Substitutions in a nanobody modelled against the DNA polymerase III beta subunit

The starting design is a 122-residue nanobody (VHH) that sits on the DNA polymerase III beta subunit from Gorganvirus mainly through its third binding loop, CDR3. All structures here are computed, and each outcome reflects a prediction about the interface rather than a measured affinity.

Target sequence, which may be one domain of the protein: MIKIDADILKAAMLYKSKKDIRYYFEGLYIDHDTIVATNDHICFKAPIESDEQRIIKFQGKLPTSFKECVITGDIAEFTDDNLNVVVKLGVETIDARYPNYNRLYHDDIGEVSEIGFRGDYLQILGKTAKLLDDRQRCKFTFKNAIDGVKIKIGVAEIILMPVRL

Starting nanobody sequence: EVQLQASGGGFVQPGGSLRLSCAASGATLSDYTQGWFRQAPGKEREFVSAIDGGDNDNHYYADSVKGRFTISRDNSKNTVYLQMNSLRAEDTATYYCAWSKWFSISEGAVYWGQGTQVTVSS

This is the structural model for those sequences.
């Protein structure tokens, strides 16, 4: 059984691919107590309640208003504050191995005088901050101009790949 | 600095086999995604195959090579291989290996090897 807070799930959905030849990037990775999403340029992870390990894809549109998503087997139930189920969706398991995303998360800190980003990925960080932090803060930790930049937003940790200038 | 050396190209008849190698120095093979690309004269470079880094062994193939080519790696030799079976004339190209710190060898790939020529002809 997997339990995901609404704001965490909505944030994670911003990071997956819409259409990708590597079809597992179109899903969300449940890695025990962690939900992960990436499109190969930006990677999101956040805590969830789960002991499962699988790549999931919802069969349908998420509701716009819900409190929690509870996944049991191949069915996702979206509940309100009173634990009433407002929507049910099918859940597909993608039969693939998800990339080792943990190798992107380094604690090294270095000086950077100049670094480039795609603006559309910066927009995703702003949307994440609206969901996960009461003051919409993003904490950036820089290693260098080449490796991924670590961004902390509420309980979420993001790695954003710089672009070459 | 990471340096890549591709080798194992040559001349082969249709239906034959070759094994390409890509050896690396300055990096641990498991910390990167590795892939193979090819470029025929007058054509754009195209994706052939890739293998994920770490202990994840996901393999990816272009449709044109599925079932005929196999990517693999040997961490003890810091080397990635491309086994090419049932070779066809359209496989004639210069083959390049590439490594990326990310999951993909797309725009984020940072290291390219020298090419090795594969020629498939009677």
């Amino acid at each position: 059984m997997i339990k995901i807070d609404a704001d965490i799930l909505k944030a994670a959905m911003l990071y997956k691919s819409k259409k990708d030849i590597r079809y597992y990037f179109e899903g969300l990775y449940i890695d025990h107590d962690t939900i992960v999403a990436t499109n190969d340029h930006i990677c999101f992870k956040a805590p969830i309640e789960s002991d499962e390990q699988r790549i999931i894809k919802f069969q349908g549109k998420l509701p716009t208003s819900f409190k929690e998503c509870v996944i049991t087997g191949d069915i996702a139930e979206f509940t309100d504050d009173n634990l009433n189920v407002v929507v049910k969706l099918g859940v597909e398991t993608i039969d693939a191995r998800y990339p080792n995303y943990n190798r992107l998360y380094h604690d090294d800190i270095g000086e950077v005088s100049e670094i480039g980003f795609r603006g559309d990925y910066l927009q995703i960080l702003g949307k994440t901050a609206k969901l996960l932090d009461d003051r919409q803060r993003c904490k950036f930790t820089f290693k260098n101009a080449i490796d991924g930049v670590k961004i902390k937003i509420g309980v979420a940790e993001i790695i954003l790949m710089p672009v070459r200038l | 600095e990471v340096q890549l050396q591709a080798s194992g190209g040559g001349f082969v008849q249709p239906g034959g086999s070759l094994r390409l190698s890509c050896a690396a120095s300055g990096a641990t093979l498991s910390d990167y995604t590795q892939g193979w690309f090819r470029q025929a004269p007058g054509k754009e470079r195209e994706f052939v195959s890739a293998i994920d880094g770490g202990d994840n062994d996901n393999h990816y193939y272009a449709d044109s090579v599925k079932g005929r080519f196999t990517i693999s790696r040997d961490n003890s030799k810091n080397t990635v291989y491309l086994q090419m079976n049932s070779l066809r004339a359209e496989d004639t190209a210069t083959y390049y290996c590439a490594w990326s710190k990310w999951f993909s060898i797309s725009e984020g790939a940072v290291y390219w090897g020298q090419g090795t020529q594969v020629t498939v002809s009677s």

Residues are numbered sequentially along each chain, not by an antibody convention. In CDR3, Trp102 lies against target Asp40, His41, Leu104, Ile159 and Met161, and Phe103 lies against target Phe25, Thr38, Asp40, Pro99, Tyr101 and Leu104. Binder Phe103 and Ser104 hydrogen bond to target Asp40, and binder Lys101 forms a salt bridge with target Asp147. The backbones of binder Asp31, Lys101 and Trp102 hydrogen bond to target Arg103, which lies in a helix. Each mutant is compared with its parent, the best design up to that point.

Changing tyrosine 32 to serine in CDR1 leaves predicted binding essentially unchanged. Both side chains only graze target Arg103. The pose shifts: binder Asp52 gains hydrogen bonds to target Asn100 and a salt bridge with target Arg103, while binder Phe103 loses its backbone hydrogen bond to target Asp40. These changes may offset one another, and the parent is retained.

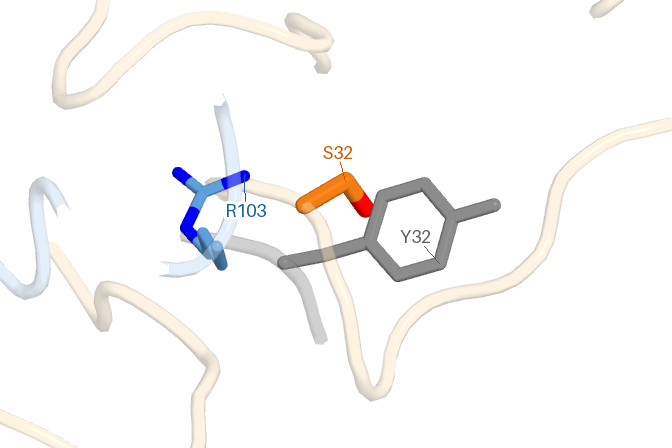
Tyrosine 32 to serine beside target Arg103, with the old side chain in gray, the new one in orange and target residues in blue. Here and below, any dashes link polar atoms that lie close in one sampled model; the text goes by what most predictions agree on, which may be fewer bonds.

The substitution of phenylalanine 103 to tyrosine in CDR3 is predicted to weaken binding. The parent's ring occupies a largely nonpolar pocket that includes target Phe25, Pro99 and Leu104, whereas the mutant cannot be placed on the target reliably. The pocket may offer the added hydroxyl neither room nor a hydrogen-bonding partner.

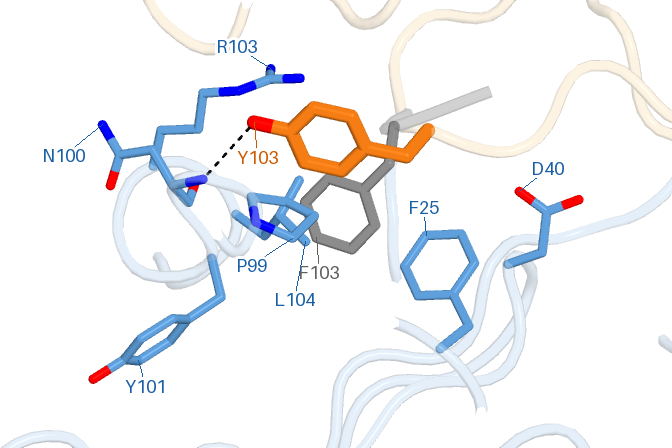
Phenylalanine 103 to tyrosine, with target Phe25, Asp40, Pro99, Tyr101 and Leu104.

With phenylalanine 103 to glycine, predicted binding is weaker, and no dependable binding arrangement emerges. Glycine removes the side chain that fills the pocket. It also makes the backbone more flexible, which could loosen the hydrogen bond from this position to target Asp40.

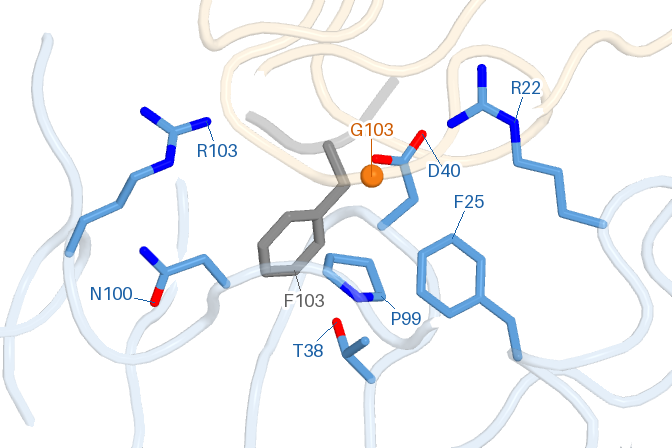
Phenylalanine 103 to glycine, with target Phe25, Thr38, Asp40 and Pro99.

For phenylalanine 103 to aspartate, the predicted effect is negative. The mutant's position on the target is uncertain, but a short carboxylate would be a poor match for nonpolar surroundings next to the like charge of target Asp40. Taken together, the three replacements suggest that the pocket selects for both the size and the nonpolar character of phenylalanine.

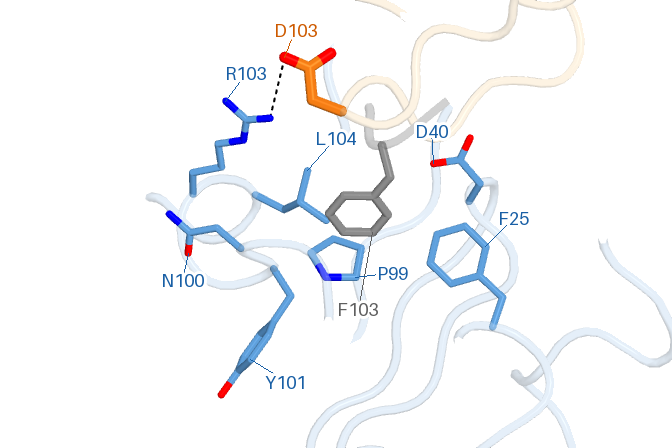
Phenylalanine 103 to aspartate, with target Phe25, Asp40, Pro99 and Leu104.

Combining aspartate 31 to tryptophan in CDR1 with serine 104 to arginine in CDR3 is predicted to impair binding. In the parent, Asp31 bonds to target Arg103 through its backbone, and Ser104 bonds to target Asp40 through both backbone and hydroxyl. The mutant yields no trustworthy complex. Either large side chain could crowd these close contacts, and their effects cannot be separated.

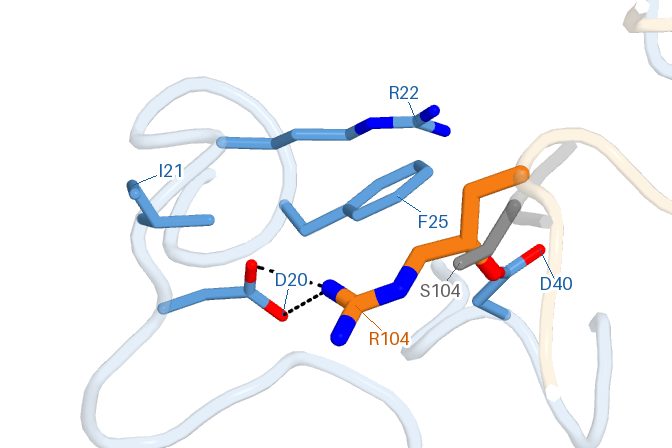
Serine 104 to arginine, with target Asp20, Ile21, Arg22, Phe25 and Asp40.

Isoleucine 105 to leucine, in CDR3, is predicted to strengthen binding. Neither residue touches the target consistently, so direct contacts do not explain the gain. Elsewhere, binder Asp52 acquires a hydrogen bond to target Tyr24. Moving the side-chain branch away from the backbone may let the loop settle differently. This mutant becomes the parent.

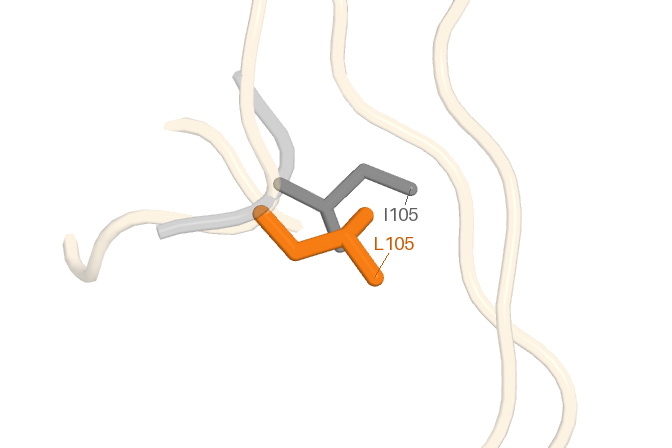
Isoleucine 105 to leucine, with no target residue near enough to be drawn.

Predicted binding is weaker when aspartate 52 to tyrosine is paired with asparagine 56 to aspartate, both in CDR2. The parent's Asp52 forms a salt bridge with target Arg22 and a hydrogen bond to target Tyr24. Its Asn56 rests against target Tyr24 and Arg97 and bonds to the Arg97 backbone. The mutant has no well-defined placement. Tyrosine cannot form the salt bridge and aspartate lacks the amide's hydrogen-bond donor, so either substitution could be responsible.

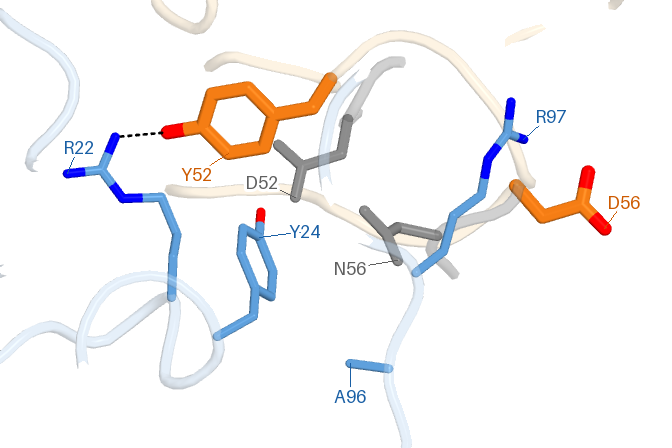
Aspartate 52 to tyrosine and asparagine 56 to aspartate, with target Arg22, Tyr24 and Arg97.

A mutant carrying phenylalanine 103 to leucine and serine 104 to valine is predicted to weaken binding. The parent's pocket contacts and bonds to target Asp40 give way to an uncertain complex. Leucine is nonpolar but lacks the broad, flat ring, and valine lacks the hydroxyl that bonds to Asp40. The result fits a need for precise shape and polarity here, though it isolates neither residue.

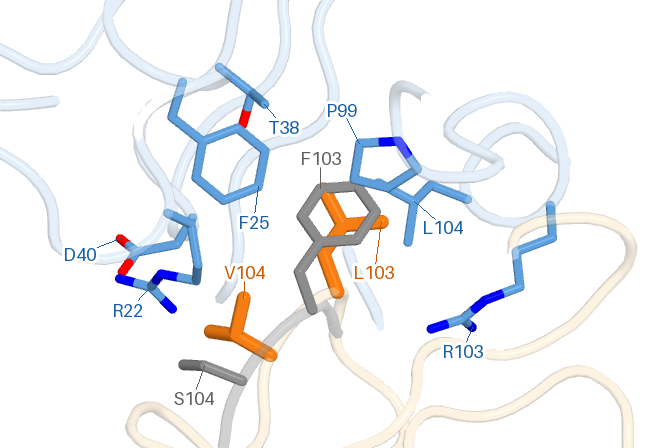
Phenylalanine 103 to leucine and serine 104 to valine, with target Phe25, Thr38, Asp40, Pro99 and Leu104.

Lysine 101 to arginine together with tryptophan 102 to phenylalanine has no appreciable predicted effect. Arg101 keeps the salt bridge with target Asp147 but not the backbone bond to target Arg103. Phe102 occupies much the same pocket as tryptophan and adds contact with target Cys43, while losing contact with Ile159 and the hydrogen bond to the Asp40 backbone. Preserving a positive charge and an aromatic ring appears sufficient in this background. The parent stays as it is.

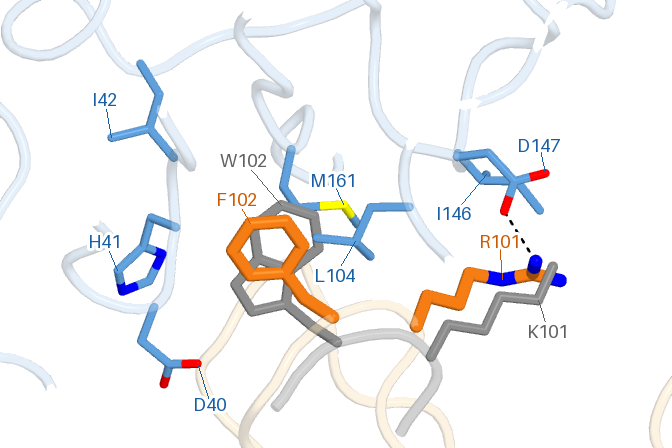
Lysine 101 to arginine and tryptophan 102 to phenylalanine, with target Asp40, His41, Ile42, Asp147 and Met161.

Glycine 108 to aspartate with valine 110 to alanine, both in CDR3, is predicted to improve binding greatly. In the parent, the Gly108 backbone bonds to target Arg164 and Val110 only brushes that residue. In the mutant, Asp108 lies against target Val163 and bonds to the Arg164 backbone, while the backbone of Ala110 also bonds to Arg164. Binder Asp31 and Thr33 gain hydrogen bonds to target Arg103, although CDR2 loses contacts with target Arg22 and Tyr24. A polar side chain at 108 and less bulk at 110 may seat the loop better along the target's C-terminal end. Both substitutions are carried forward.

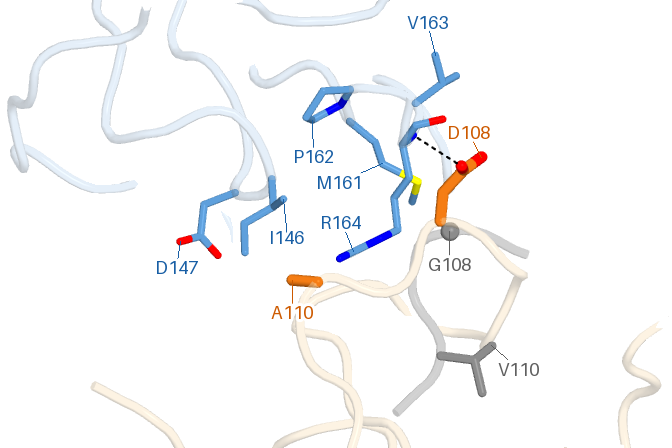
Glycine 108 to aspartate and valine 110 to alanine, with target Met161, Pro162, Val163 and Arg164.

The predicted effect of aspartate 108 to histidine with tyrosine 111 to valine is strongly negative. His108 makes only glancing contact with target Met161 and Arg164, without the aspartate's hydrogen bond. The parent's Tyr111, also in CDR3, rests on target Ile146 and Asp147 and bonds to Asp147, whereas Val111 has no lasting contact. The pose shifts, and binder Phe103 loses its bond to target Asp40. Losing both footholds probably unsettles the whole loop.

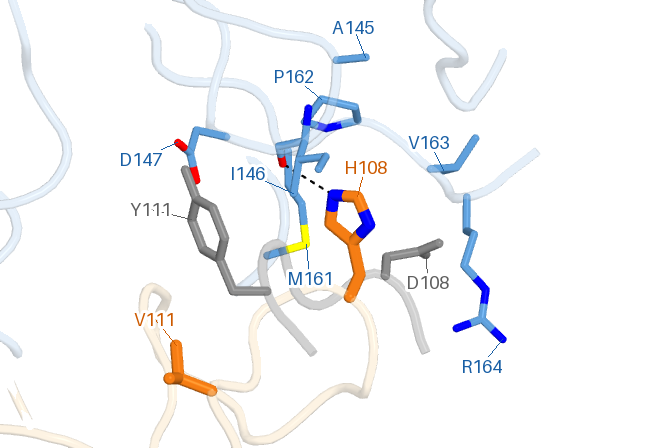
Aspartate 108 to histidine and tyrosine 111 to valine, with target Ile146, Asp147, Val163 and Arg164.

On its own, tyrosine 111 to alanine is predicted to impair binding. The methyl group does not reach the target, so the contact with target Ile146 and the hydrogen bond to Asp147 disappear. Binder Thr33 also loses its bond to target Arg103, and a regained salt bridge between binder Asp52 and target Arg22 evidently does not compensate. This mutant isolates a contribution from the tyrosine side chain.

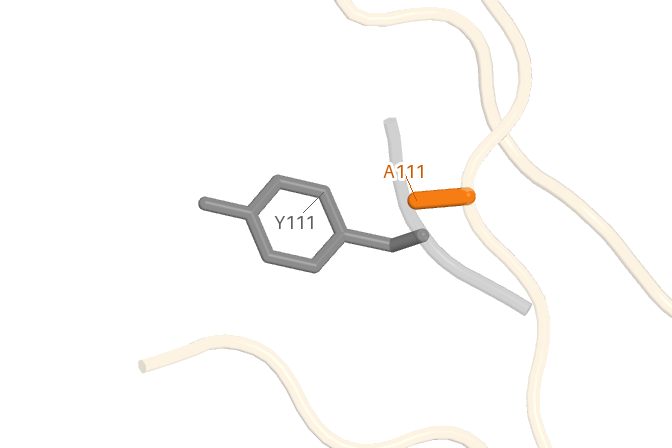
Tyrosine 111 to alanine, with the old binder superimposed on the new pose and no target residue close enough to show.

With tryptophan 102 to phenylalanine and glutamate 107 to aspartate, predicted binding is much weaker. Phe102 keeps most of the pocket contacts but no longer reaches target Ile159. Asp107, in CDR3, forms a backbone bond to target Arg164, which the glutamate only skims. However, binder Asp108 loses its bond to Arg164, and binder Tyr111 loses its bond to target Asp147. Because Phe102 is tolerated alongside Arg101 in an earlier parent, the loss may arise from Asp107, the combination or the altered background.

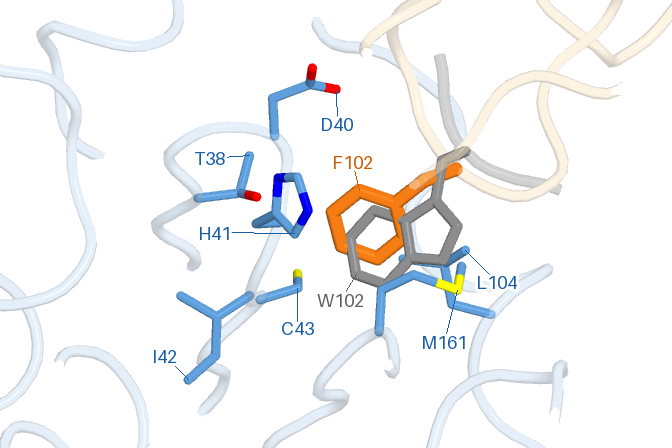
Tryptophan 102 to phenylalanine, with target Asp40, His41, Ile42, Cys43, Leu104 and Met161.

Asparagine 56 to methionine in CDR2, combined with serine 106 to lysine in CDR3, is predicted to strengthen binding. In the parent, Asn56 has only marginal contact with target Arg97, and Ser106 with target Met161. The longer, nonpolar Met56 spreads over target Tyr24, Arg97 and Pro99. Lys106 lies along target His41 and Met161, forms a salt bridge with Asp40 and bonds to its backbone, although it also approaches the like charge of target Arg22. Binder Asn58 gains a hydrogen bond to target Tyr24. Both new side chains plausibly help by reaching underused surface, and the double mutant becomes the parent.

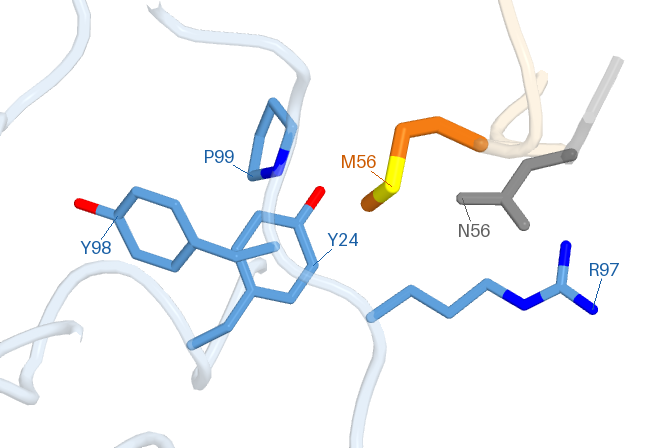
Asparagine 56 to methionine, with target Tyr24, Arg97, Tyr98 and Pro99.

Glycine 53 to serine in CDR2 with tyrosine 111 to phenylalanine is predicted to weaken binding sharply. Ser53 loses the glycine's faint contact with target Arg103. Phe111 still touches target Ile146 but lacks the hydroxyl through which the parent's tyrosine bonds to target Asn144 and Asp147. The salt bridge from binder Asp55 to target Arg97 and the bond from binder Asn58 to target Tyr24 are also lost. The hydroxyl may be important, but a disturbance of CDR2 by the serine could also account for the decline.

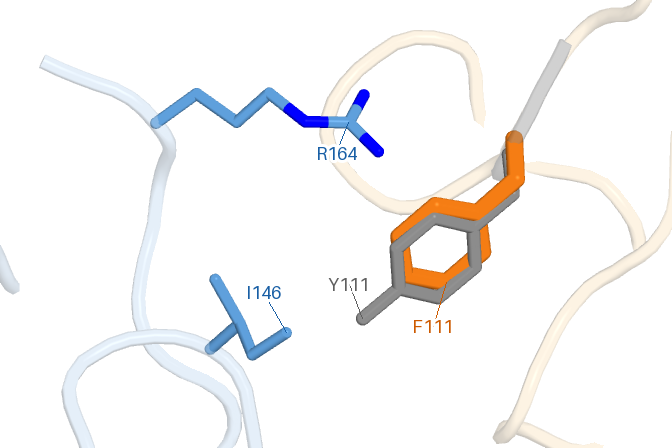
Tyrosine 111 to phenylalanine, with target Ile146 and Arg164 and the old binder superimposed on the new pose.

For lysine 101 to leucine with tryptophan 102 to phenylalanine, predicted binding is far weaker, and the mutant cannot be positioned with any certainty. Leucine cannot form the lysine's salt bridge with target Asp147, and phenylalanine offers less surface to a pocket in which tryptophan reaches target Ile159 and Leu160. The contrast with the tolerated arginine and phenylalanine pair suggests that the charge at 101 matters. However, the parents differ, and Phe102 also appears in another strongly disfavored mutant.

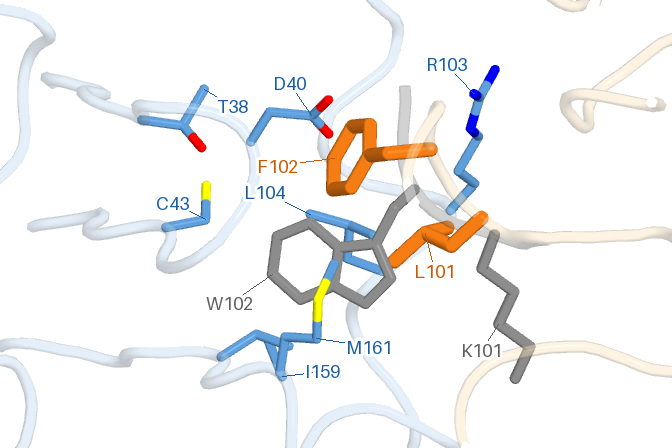
Lysine 101 to leucine and tryptophan 102 to phenylalanine, with the mutant superimposed on the parent's pose near target Asp40, Arg103, Leu104, Ile159 and Met161.

Reverting alanine 110 to valine is predicted to impair binding severely. The parent's Ala110 only lightly touches target Ile146, and Val110 forms a backbone bond to target Arg164, so local contacts do not explain the loss. Farther away, binder Thr33 loses its bond to target Arg103 and binder Asn58 its bond to target Tyr24, while binder Asp52 regains bonds to target Arg22 and Tyr24. The branched side chain may change how CDR3 seats the rest of the nanobody. This reversal supports a role for Ala110 in the earlier gain with Asp108.

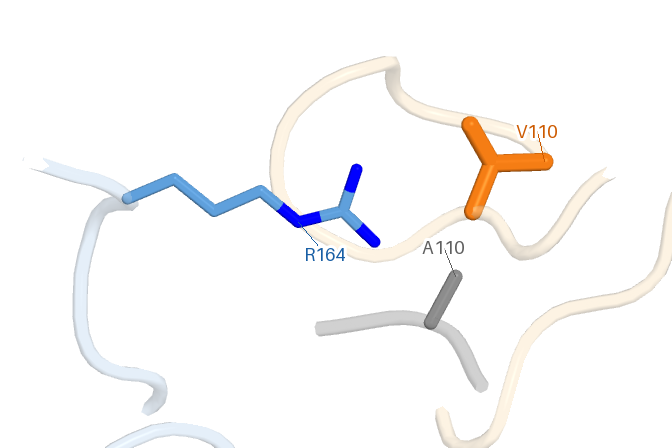
Alanine 110 to valine, with target Arg164.

The best design overall carries asparagine 56 to methionine, isoleucine 105 to leucine, serine 106 to lysine, glycine 108 to aspartate and valine 110 to alanine. Its predicted binding is much stronger than that of the starting design, and its interface is modelled with confidence.

Final nanobody sequence: EVQLQASGGGFVQPGGSLRLSCAASGATLSDYTQGWFRQAPGKEREFVSAIDGGDMDNHYYADSVKGRFTISRDNSKNTVYLQMNSLRAEDTATYYCAWSKWFSLKEDAAYWGQGTQVTVSS

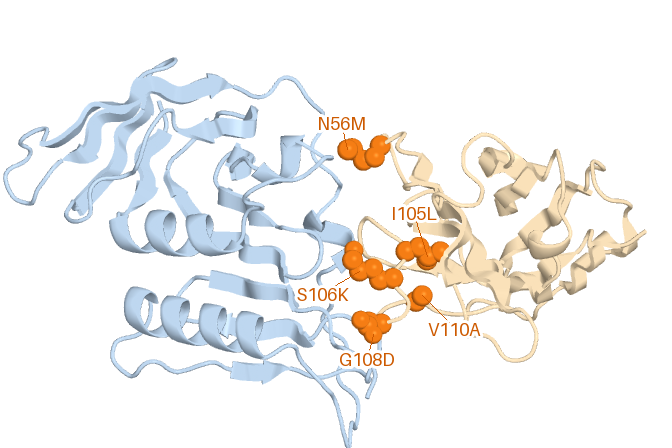
The final complex, with the target in pale blue, the binder in pale orange and side chains that differ from the start as orange spheres.

The predictions favor a binder built around adjacent aromatic residues in CDR3: phenylalanine at 103 in the pocket of target Phe25, Pro99 and Leu104, and tryptophan at 102 against target His41, Ile42, Ile159 and Met161. Around this core, the favored design addresses target Asp40 with a small hydroxyl at 104 and a lysine at 106, and target Asp147 with a positive charge at 101 and a tyrosine at 111. Aspartate at 108 engages the target's C-terminal end, with a small alanine at 110 and leucine at 105 apparently acting through loop shape. Methionine at 56 covers target Tyr24, Arg97 and Pro99, while CDR1 and the CDR3 backbone hold target Arg103.

The clearest changes to avoid, according to the predictions, are tyrosine, glycine or aspartate at binder position 103, removal of the ring at 111, and valine at 110. Evidence against replacing Ser104, Glu107 or Asp108, removing the charge at 101, or dropping the hydroxyl at 111 comes only from paired substitutions and is less certain.